Biochemist: The target is a Bet v I/Major latex protein domain-containing protein from Colletotrichum.

Target sequence: MKFTSLTAVPLALLCGAVSASPLAPRNESKIFIGQVTDTFNASVGTIWGIYSAFGAAQLYMKNVTFNELTGFGPGAVRDITLAGQFARERLDWVDADKHSLAYTLYEAPGLPAVNIQGTIELNDIGNNNTEIVWTARADARADAITAGAEDGIKARVLDIYTSSIAIVKGLV

Starting minibinder: SEARERYIAFLREDIRANEEGIEELERQLGSGPSSPEQRERREEALRILKDQLRSVMEALEAVERRQ

Predicted structure:
Amino acid sequence: MKFTSLTAVPLALLCGAVSASPLAPRNESKIFIGQVTDTFNASVGTIWGIYSAFGAAQLYMKNVTFNELTGFGPGAVRDITLAGQFARERLDWVDADKHSLAYTLYEAPGLPAVNIQGTIELNDIGNNNTEIVWTARADARADAITAGAEDGIKARVLDIYTSSIAIVKGLV
Amino acid sequence: SEARERYIAFLREDIRANEEGIEELERQLGSGPSSPEQRERREEALRILKDQLRSVMEALEAVERRQ
């Protein structure tokens, strides 16, 4: 089941804005946090077989001590304890033909951030090599990242993505 | 229904993807000596991915029993 832009979003709300008021799609309302690009010496199918396992985050994430999946496919929820910090994430969409997926951290007690979406895109770049483009974006709402925590959240996200890629490089 | 068939198609594709990851890990384990640490990590990753595969296969069986 694939829903490219179908989400349970309270969107298209007019907030007294001028004529260009955003009835824009949800993706256009997200703020860029950071992105990691890297390559693997393995086929895109192999790398997808690892990163598509949403319920097995300990496979590709560092310091996971708990991971439990409820459901399968878009709408599935992953409860994770990563480096002692609980997070609850929803799988937003999966495009198996393009080897890409997105998920949203929507509950993270004790973290100065919530509603951060991660998008993993895997590209076949020939010669049995795969490029990963891993992007984090926050909801445009003012409370997605606590004021003053932006640099710390960016650094944390980039460290998580980079560490994950290093783990997977060691597996393939 | 179309929703059910799309869900079944997703599960089958998820199984195929997981199987490809498993095959690569098994190939790495069989391709000669690696450090004890690397071997242990690959063996653990293989266990994890096989458990995930089992869960997806159980989900497929469950939805196929329902008509």

Structural biologist: Every structure and outcome here is a computed prediction, untested by experiment.

Biochemist: Take A17H/Q28W in the binder's first helix. Ala17 grazes target Gly45, Trp48, Gly49 and Ser52, and Gln28 grazes Leu171 and Val172. Is this predicted to bind better than the start?

Structural biologist: No, far worse. His17 meets target Trp48 and Ala96, and Trp28 meets Ala42 and Val172, but the binder shifts, losing its Tyr7, Glu20 and Leu25 contacts. The rings may fit only by displacing the helix. The start remains the incumbent, our best so far.

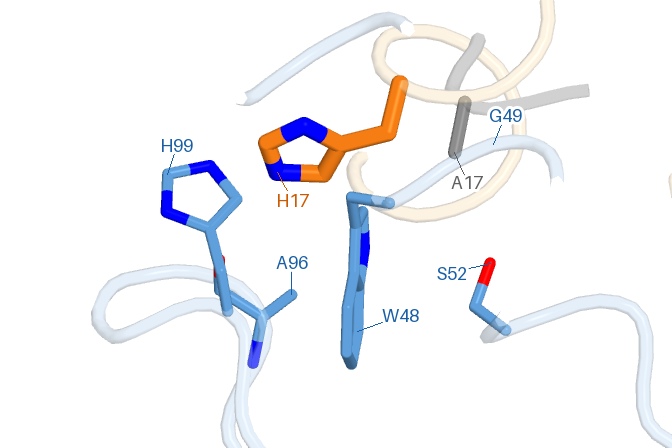
A17H near target Trp48 and Ala96, with the old side chain gray, the new one orange and target residues blue. Only one of the repeated predictions is pictured each time, with dashes for its possible hydrogen bonds; the discussion ignores those that don't recur across predictions.

Biochemist: Binder Glu24 rests on target Thr46, and Ala45, in the second helix, on Leu171. Would E24Q/A45V lose grip?

Structural biologist: Yes, its predicted grip loosens greatly, with no reliable placement. Branched valine may crowd Leu171, though the lost charge could also matter.

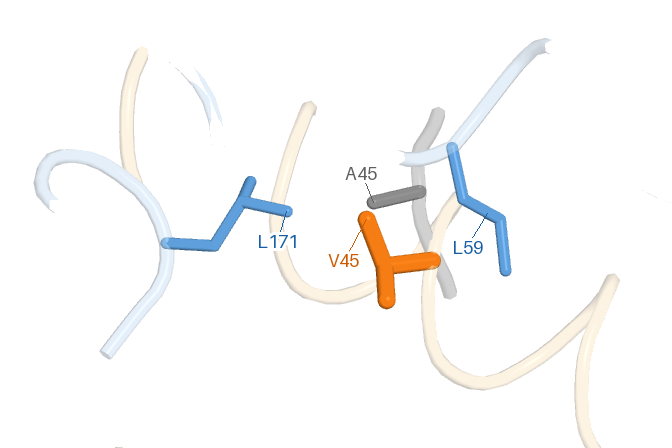
A45V with target Leu59 and Leu171.

Biochemist: Assess N18W/A45I. Binder Asn18 skims target Gly49, Ser52 and Ala53, while Ala45 adjoins Leu171.

Structural biologist: It is likely to lose much affinity, and its position is uncertain. Both substitutions add bulk where room may be scarce.

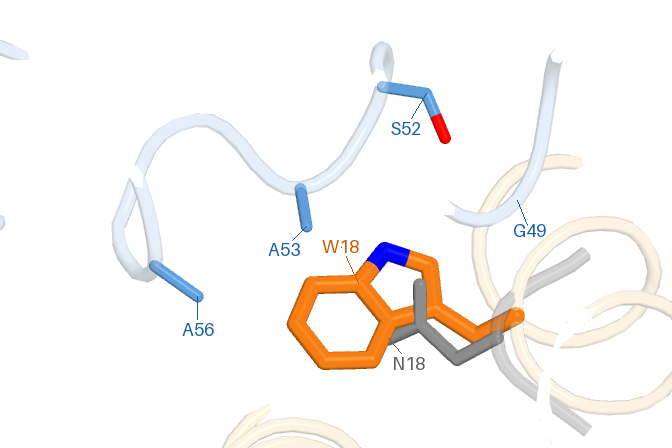
N18W with target Gly49, Ser52 and Ala53.

Biochemist: Binder Glu13 lies against target Ala96, and Ala59 against Phe72. Should I prioritize E13S/A59P?

Structural biologist: No, predicted binding falls sharply. Ser13 hardly reaches Ala96. Pro59 still touches Phe72, but proline lacks the backbone hydrogen that a helix needs and may distort it.

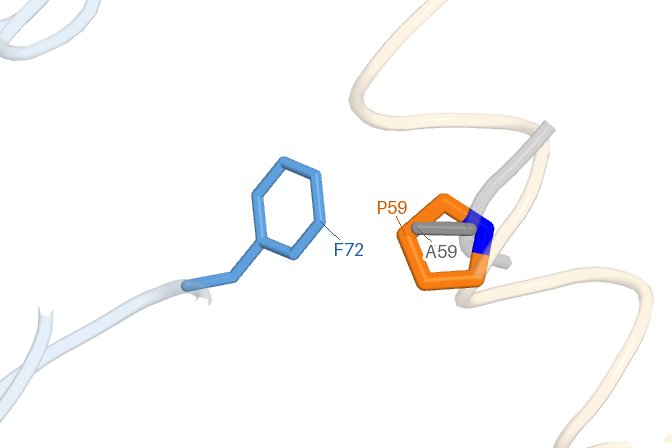
A59P beside target Phe72.

Biochemist: Is F10H/A45L stronger than the incumbent? Binder Phe10 covers target Gly73 and Val94, and Ala45 meets Leu171.

Structural biologist: No, it is predicted to be much weaker, without a dependable pose. Histidine brings polarity to a nonpolar patch, and leucine may overfill alanine's space.

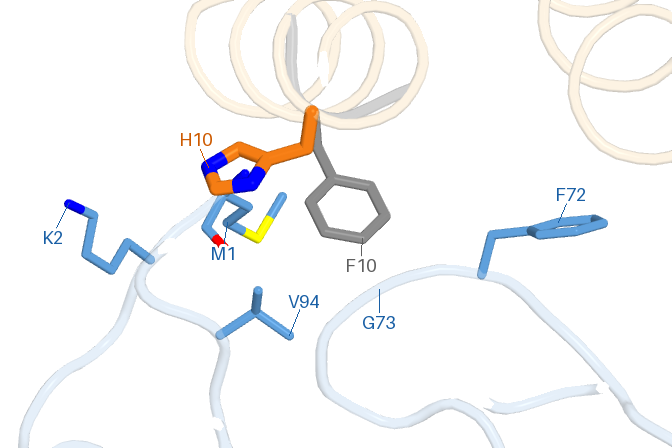
F10H overlaid on the earlier pose, with target Phe72, Gly73 and Val94.

Biochemist: Binder Leu11 contacts target Phe72, and Glu13 contacts Ala96. Is L11K/E13F predicted to be the better binder?

Structural biologist: No, far worse, and how it sits is unclear. A charge replacing leucine beside Phe72 is a plausible cost, but I can't separate it from the new ring.

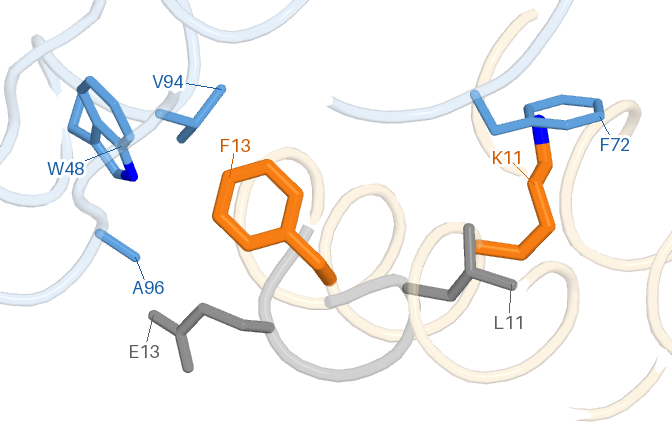
L11K/E13F with target Phe72 and Ala96.

Biochemist: Binder Arg42 touches target Leu171 and hydrogen-bonds to its backbone, while Ile48 nestles against Ala56, Gln58 and Leu59. Would R42N/I48R loosen the grip?

Structural biologist: Yes, greatly in the prediction, which yields no trustworthy complex. Asparagine may be too short for that bond, and arginine puts charge into largely hydrophobic packing.

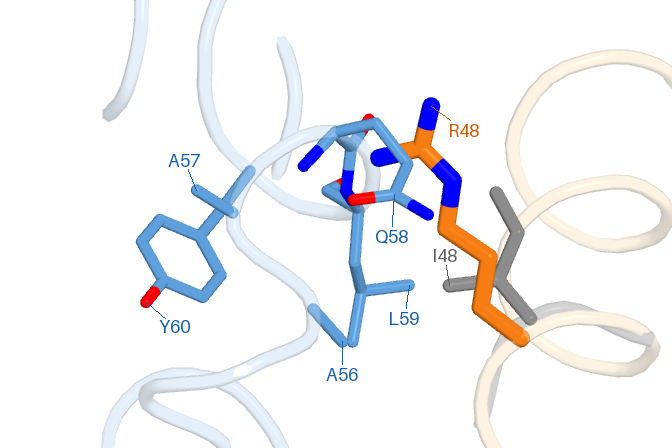
I48R overlaid on the earlier pose, with target Ala56, Gln58 and Leu59.

Biochemist: Binder Asp14 only brushes target Ser52, as Arg41 does Leu171. Does D14N/R41Y gain or lose affinity?

Structural biologist: It likely loses a great deal, and cannot be placed with confidence. Such light contacts don't explain the result.

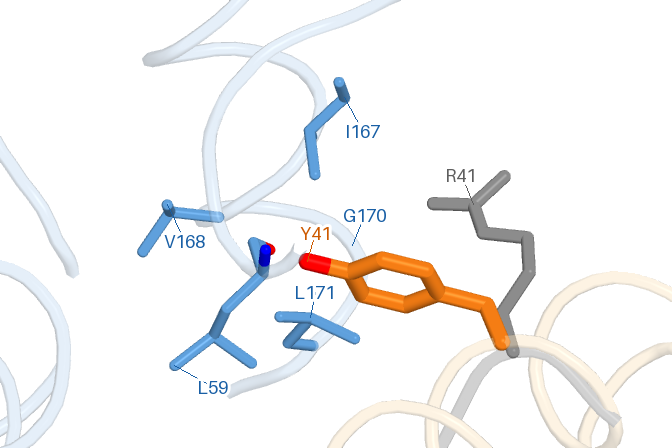
R41Y overlaid on the earlier pose, with target Ile167, Gly170 and Leu171.

Biochemist: Binder Ile48 and Leu49 both press on target Leu59, with Ile48 also reaching Ala56 and Gln58. Is I48A/L49P worth prioritizing?

Structural biologist: No, expected binding drops steeply and the pose is unresolved. The pair probably strips hydrophobic cover from Leu59 while kinking the second helix.

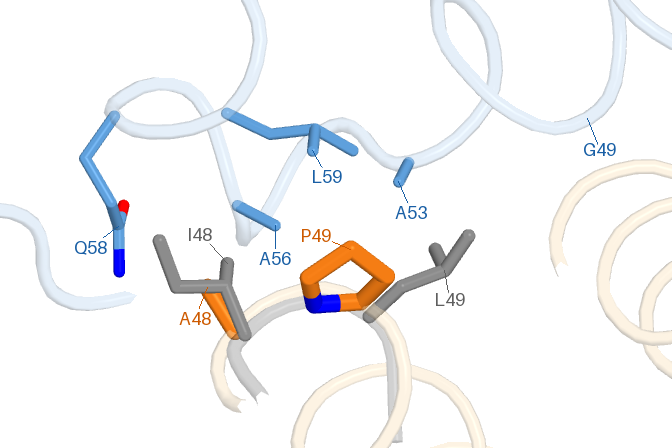
I48A/L49P overlaid on the earlier pose, with target Ala56, Gln58 and Leu59.

Biochemist: Binder Tyr7 leans on target Phe72, and Ala45 on Leu171. Is Y7F/A45E stronger than the incumbent?

Structural biologist: No, it is modelled as much weaker, with no convincing arrangement. Like the other replacements for Ala45, glutamate is larger, which suggests a tight space, although each comes with a second substitution.

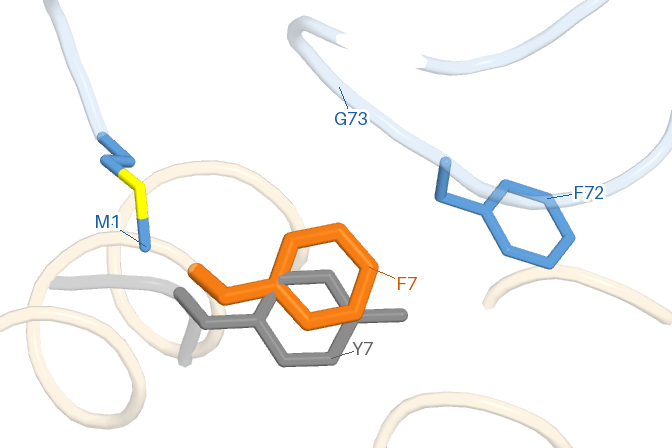
Y7F overlaid on the earlier pose, with target Phe72 and Gly73.

Biochemist: Y7F/N18L changes that same Phe72 partner, plus the asparagine skimming target Gly49, Ser52 and Ala53. Is it predicted to bind better?

Structural biologist: No, far worse, again without a credible pose. Tyr7's hydroxyl may matter, or position 18 may dislike larger, nonpolar residues. The pairings leave both possibilities open.

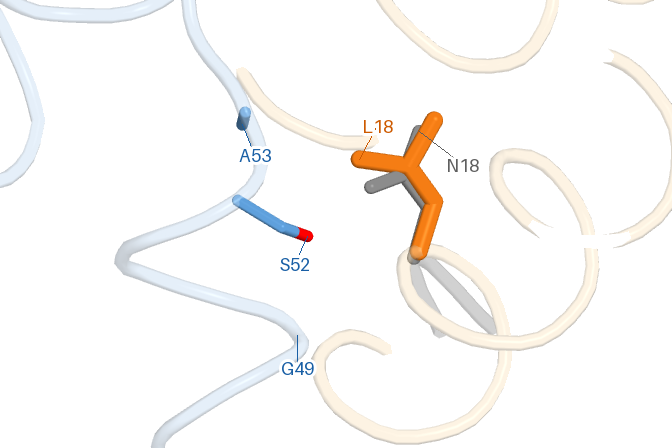
N18L with target Gly49, Ser52 and Ala53.

Biochemist: Would Q28F/R42L lose grip? Binder Gln28 is at the fringe of target Leu171 and Val172, and Arg42 bonds to Leu171's backbone.

Structural biologist: Yes, the computed grip loosens. Phe28 settles on Val172, Leu42 on Leu171 and binder Arg41 on Gly170. Leucine's side chain cannot hydrogen-bond, however, and the added packing may not compensate.

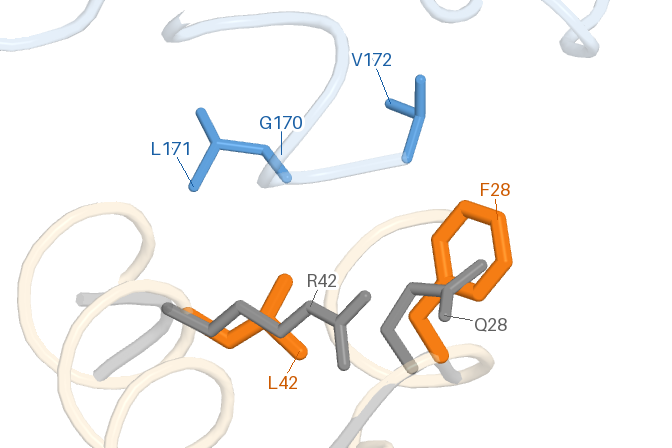
Q28F/R42L with target Gly170, Leu171 and Val172.

Biochemist: Binder Leu25 sits against target Leu171, and Gln52 against Ala53. How do you assess L25F/Q52Y?

Structural biologist: It is likely to gain affinity, and becomes the incumbent. Phe25 keeps the Leu171 contact, while Tyr52 spreads across target Ala53, Gly55, Ala56 and Phe72. Binder Gln38 loses its hydrogen bond to Gly170's backbone. I suspect the tyrosine helps, since a broad ring suits a loop of small residues beside an aromatic one, but it isn't tested alone.

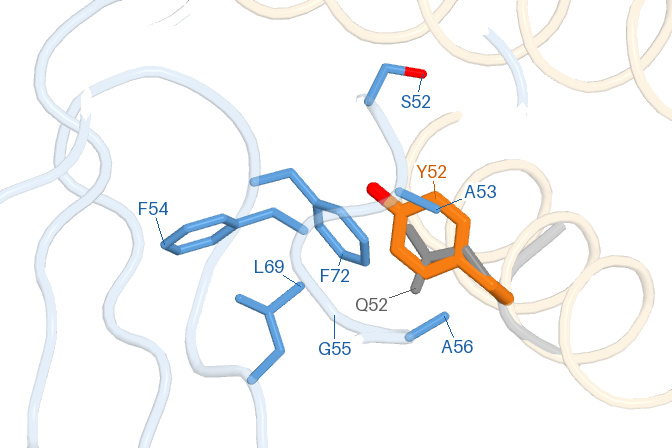
Q52Y with target Ala53, Gly55, Ala56 and Phe72.

Biochemist: In this incumbent, Phe10 touches target Phe72, Gly73 and Val94, and Arg42 still rests on Leu171 and bonds to its backbone. Should I prioritize F10L/R42K?

Structural biologist: There's no particular reason to, as predicted binding is about unchanged. Leu10 touches target Pro74 instead, and Lys42 keeps the hydrogen bond. Binder Gln38 bonds to the backbone of Gly170, and Arg41 to that of Ile167 and Gly170, perhaps offsetting lost packing. The incumbent stays.

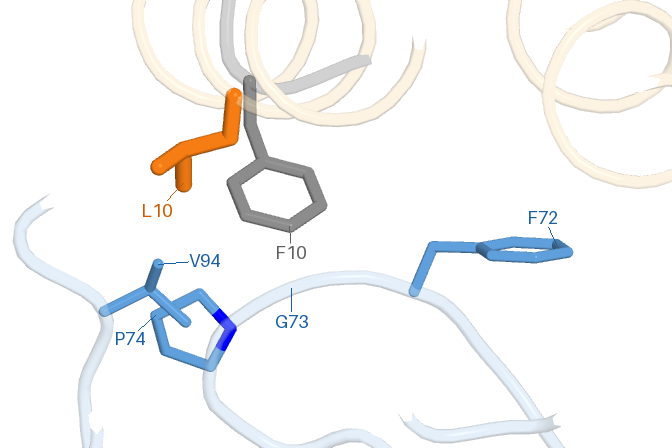
F10L with target Phe72, Gly73, Pro74 and Val94.

Biochemist: F10L/Q28V replaces that same ring and the binder glutamine grazing target Val172. Is it stronger than the incumbent?

Structural biologist: No, it is predicted to be weaker. Leu10 again meets Pro74, and Val28 makes no lasting contact. Binder Gln38 regains its bond to Gly170, apparently too little to make up the difference.

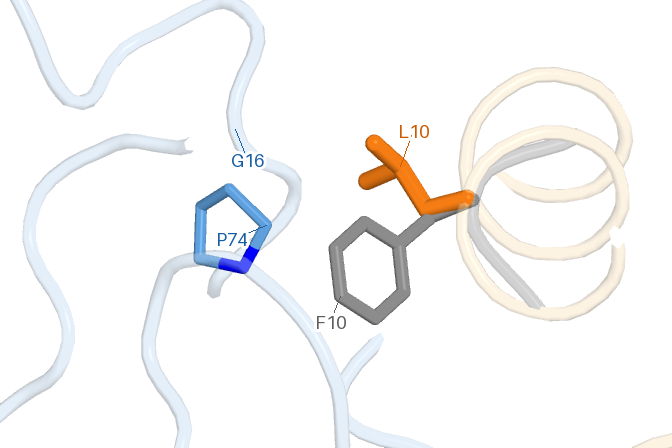
F10L near target Pro74, with the old binder overlaid on the new pose.

Biochemist: Binder Leu11 adjoins target Phe72, and Ala17 lightly touches Gly45, Trp48, Gly49 and Ser52. Is L11W/A17L predicted to bind better?

Structural biologist: No, far worse. Trp11 reaches Phe72 and Gly73, while Leu17 only skims Gly45, Trp48, Ala96 and His99. The binder shifts, gaining contacts with target Val172 and Ile50, but its Phe10 leaves Phe72 and Gly73, and its Glu13 leaves Ala96. Both designs that enlarge position 17 move the binder, suggesting little room there.

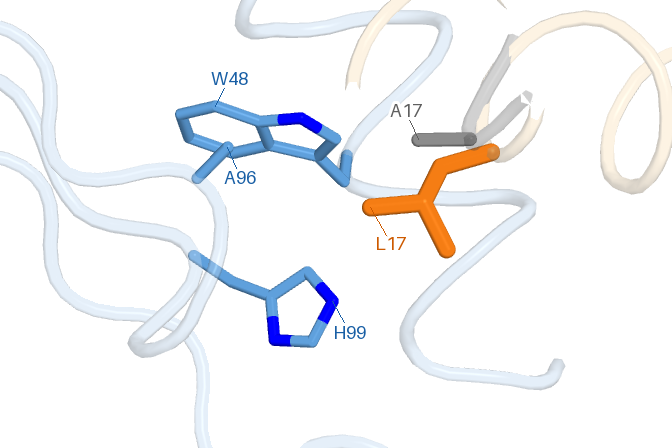
A17L near target Trp48, Ala96 and His99, with the old binder overlaid on the new pose.

Biochemist: Binder Asp14 brushes target Ser52, and Arg42 holds Leu171's backbone. Would D14P/R42I lose grip?

Structural biologist: Yes, its expected grip loosens. Pro14 has no steady contact, Ile42 scarcely touches Leu171, and binder Phe10 and Tyr52 both leave Phe72. Binder Asn18, Gln28 and Gln38 gain hydrogen bonds to the target backbone, but helix strain and the missing arginine bond may outweigh them.

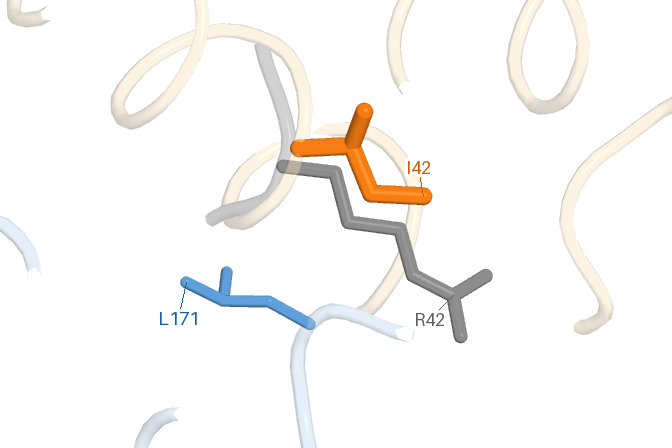
R42I near target Leu171, with the old binder overlaid on the new pose.

Biochemist: Assess F10L/L11M. Both original binder residues touch target Phe72, and Phe10 also covers Gly73 and Val94.

Structural biologist: It is likely to lose much affinity. Leu10 moves to Pro74, Met11 stays on Phe72, and binder Arg42 gains a bond to Val172's backbone. Since F10L is tolerated alongside R42K, flexible methionine may be costly, or changing both Phe72 partners may be too much.

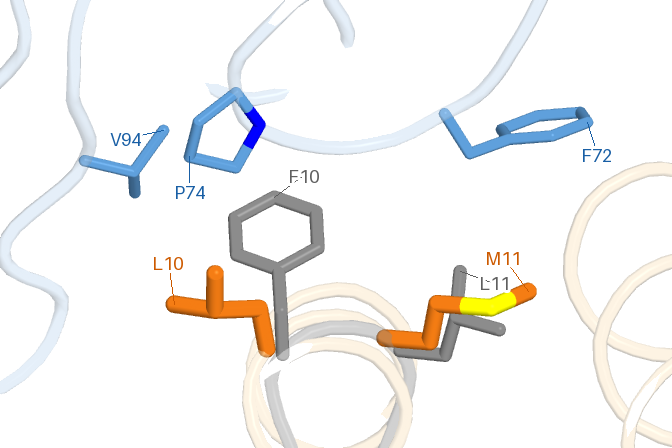
F10L/L11M near target Phe72, Pro74 and Val94, with the old binder overlaid on the new pose.

Biochemist: Binder Phe25 lies on target Leu171, while Glu61, in the second helix, has no steady target contact. Should I prioritize F25L/E61A?

Structural biologist: Yes, predicted binding rises, making this the incumbent. The restored Leu25 touches Leu171, and Ala61 stays clear of the target. Leucine may fit more comfortably, or alanine may stabilize the helix, but the contacts don't settle it.

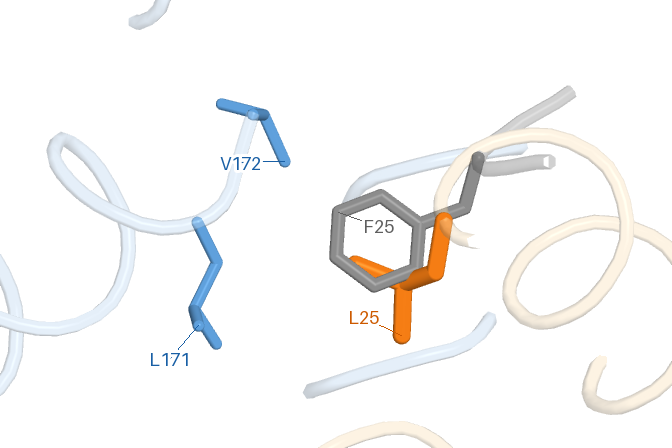
F25L with target Leu171 and Val172.

Biochemist: Which design is best overall?

Structural biologist: That one, which carries Q52Y/E61A relative to the start. It is predicted to bind better than the start, with a confidently modelled interface.

Final sequence: SEARERYIAFLREDIRANEEGIEELERQLGSGPSSPEQRERREEALRILKDYLRSVMEALAAVERRQ

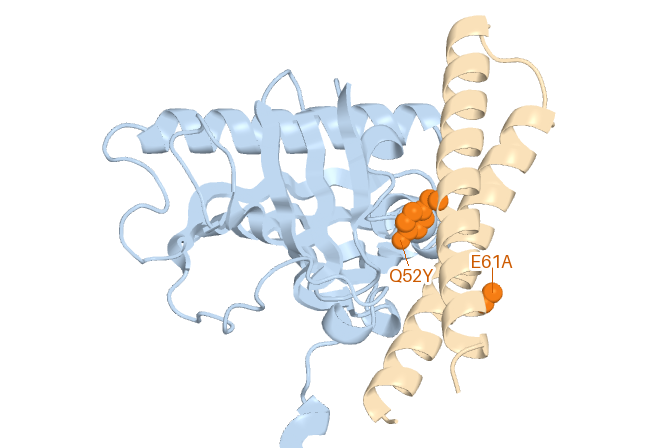
The final complex, with the target pale blue, the binder pale orange and the side chains that differ from the start as orange spheres.

Biochemist: So what does this target want from a binder?

Structural biologist: The predictions favor an aromatic and hydrophobic cluster around target Phe72, made of binder Tyr7, Phe10, Leu11, Tyr52, Val56 and Ala59. Tyr52, present in both improved designs, also covers the loop from target Ala53 to Ala56. Target Leu59 takes the aliphatic side chains of binder Ile48 and Leu49.

Target Leu171 is best met by binder Leu25, a small Ala45 and a long hydrogen-bond donor at 42, arginine or perhaps lysine. Around the edges, binder Gln28 bonds to Val172's backbone, and Glu13, Glu20 and Glu24 rest on target Ala96, Gly45 and Thr46, respectively.

The predictions disfavor extra bulk at binder positions 17, 18 and 45, charge at 11 or 48, and proline within the helices. Because the substitutions all come in pairs, these remain inferences about individual positions.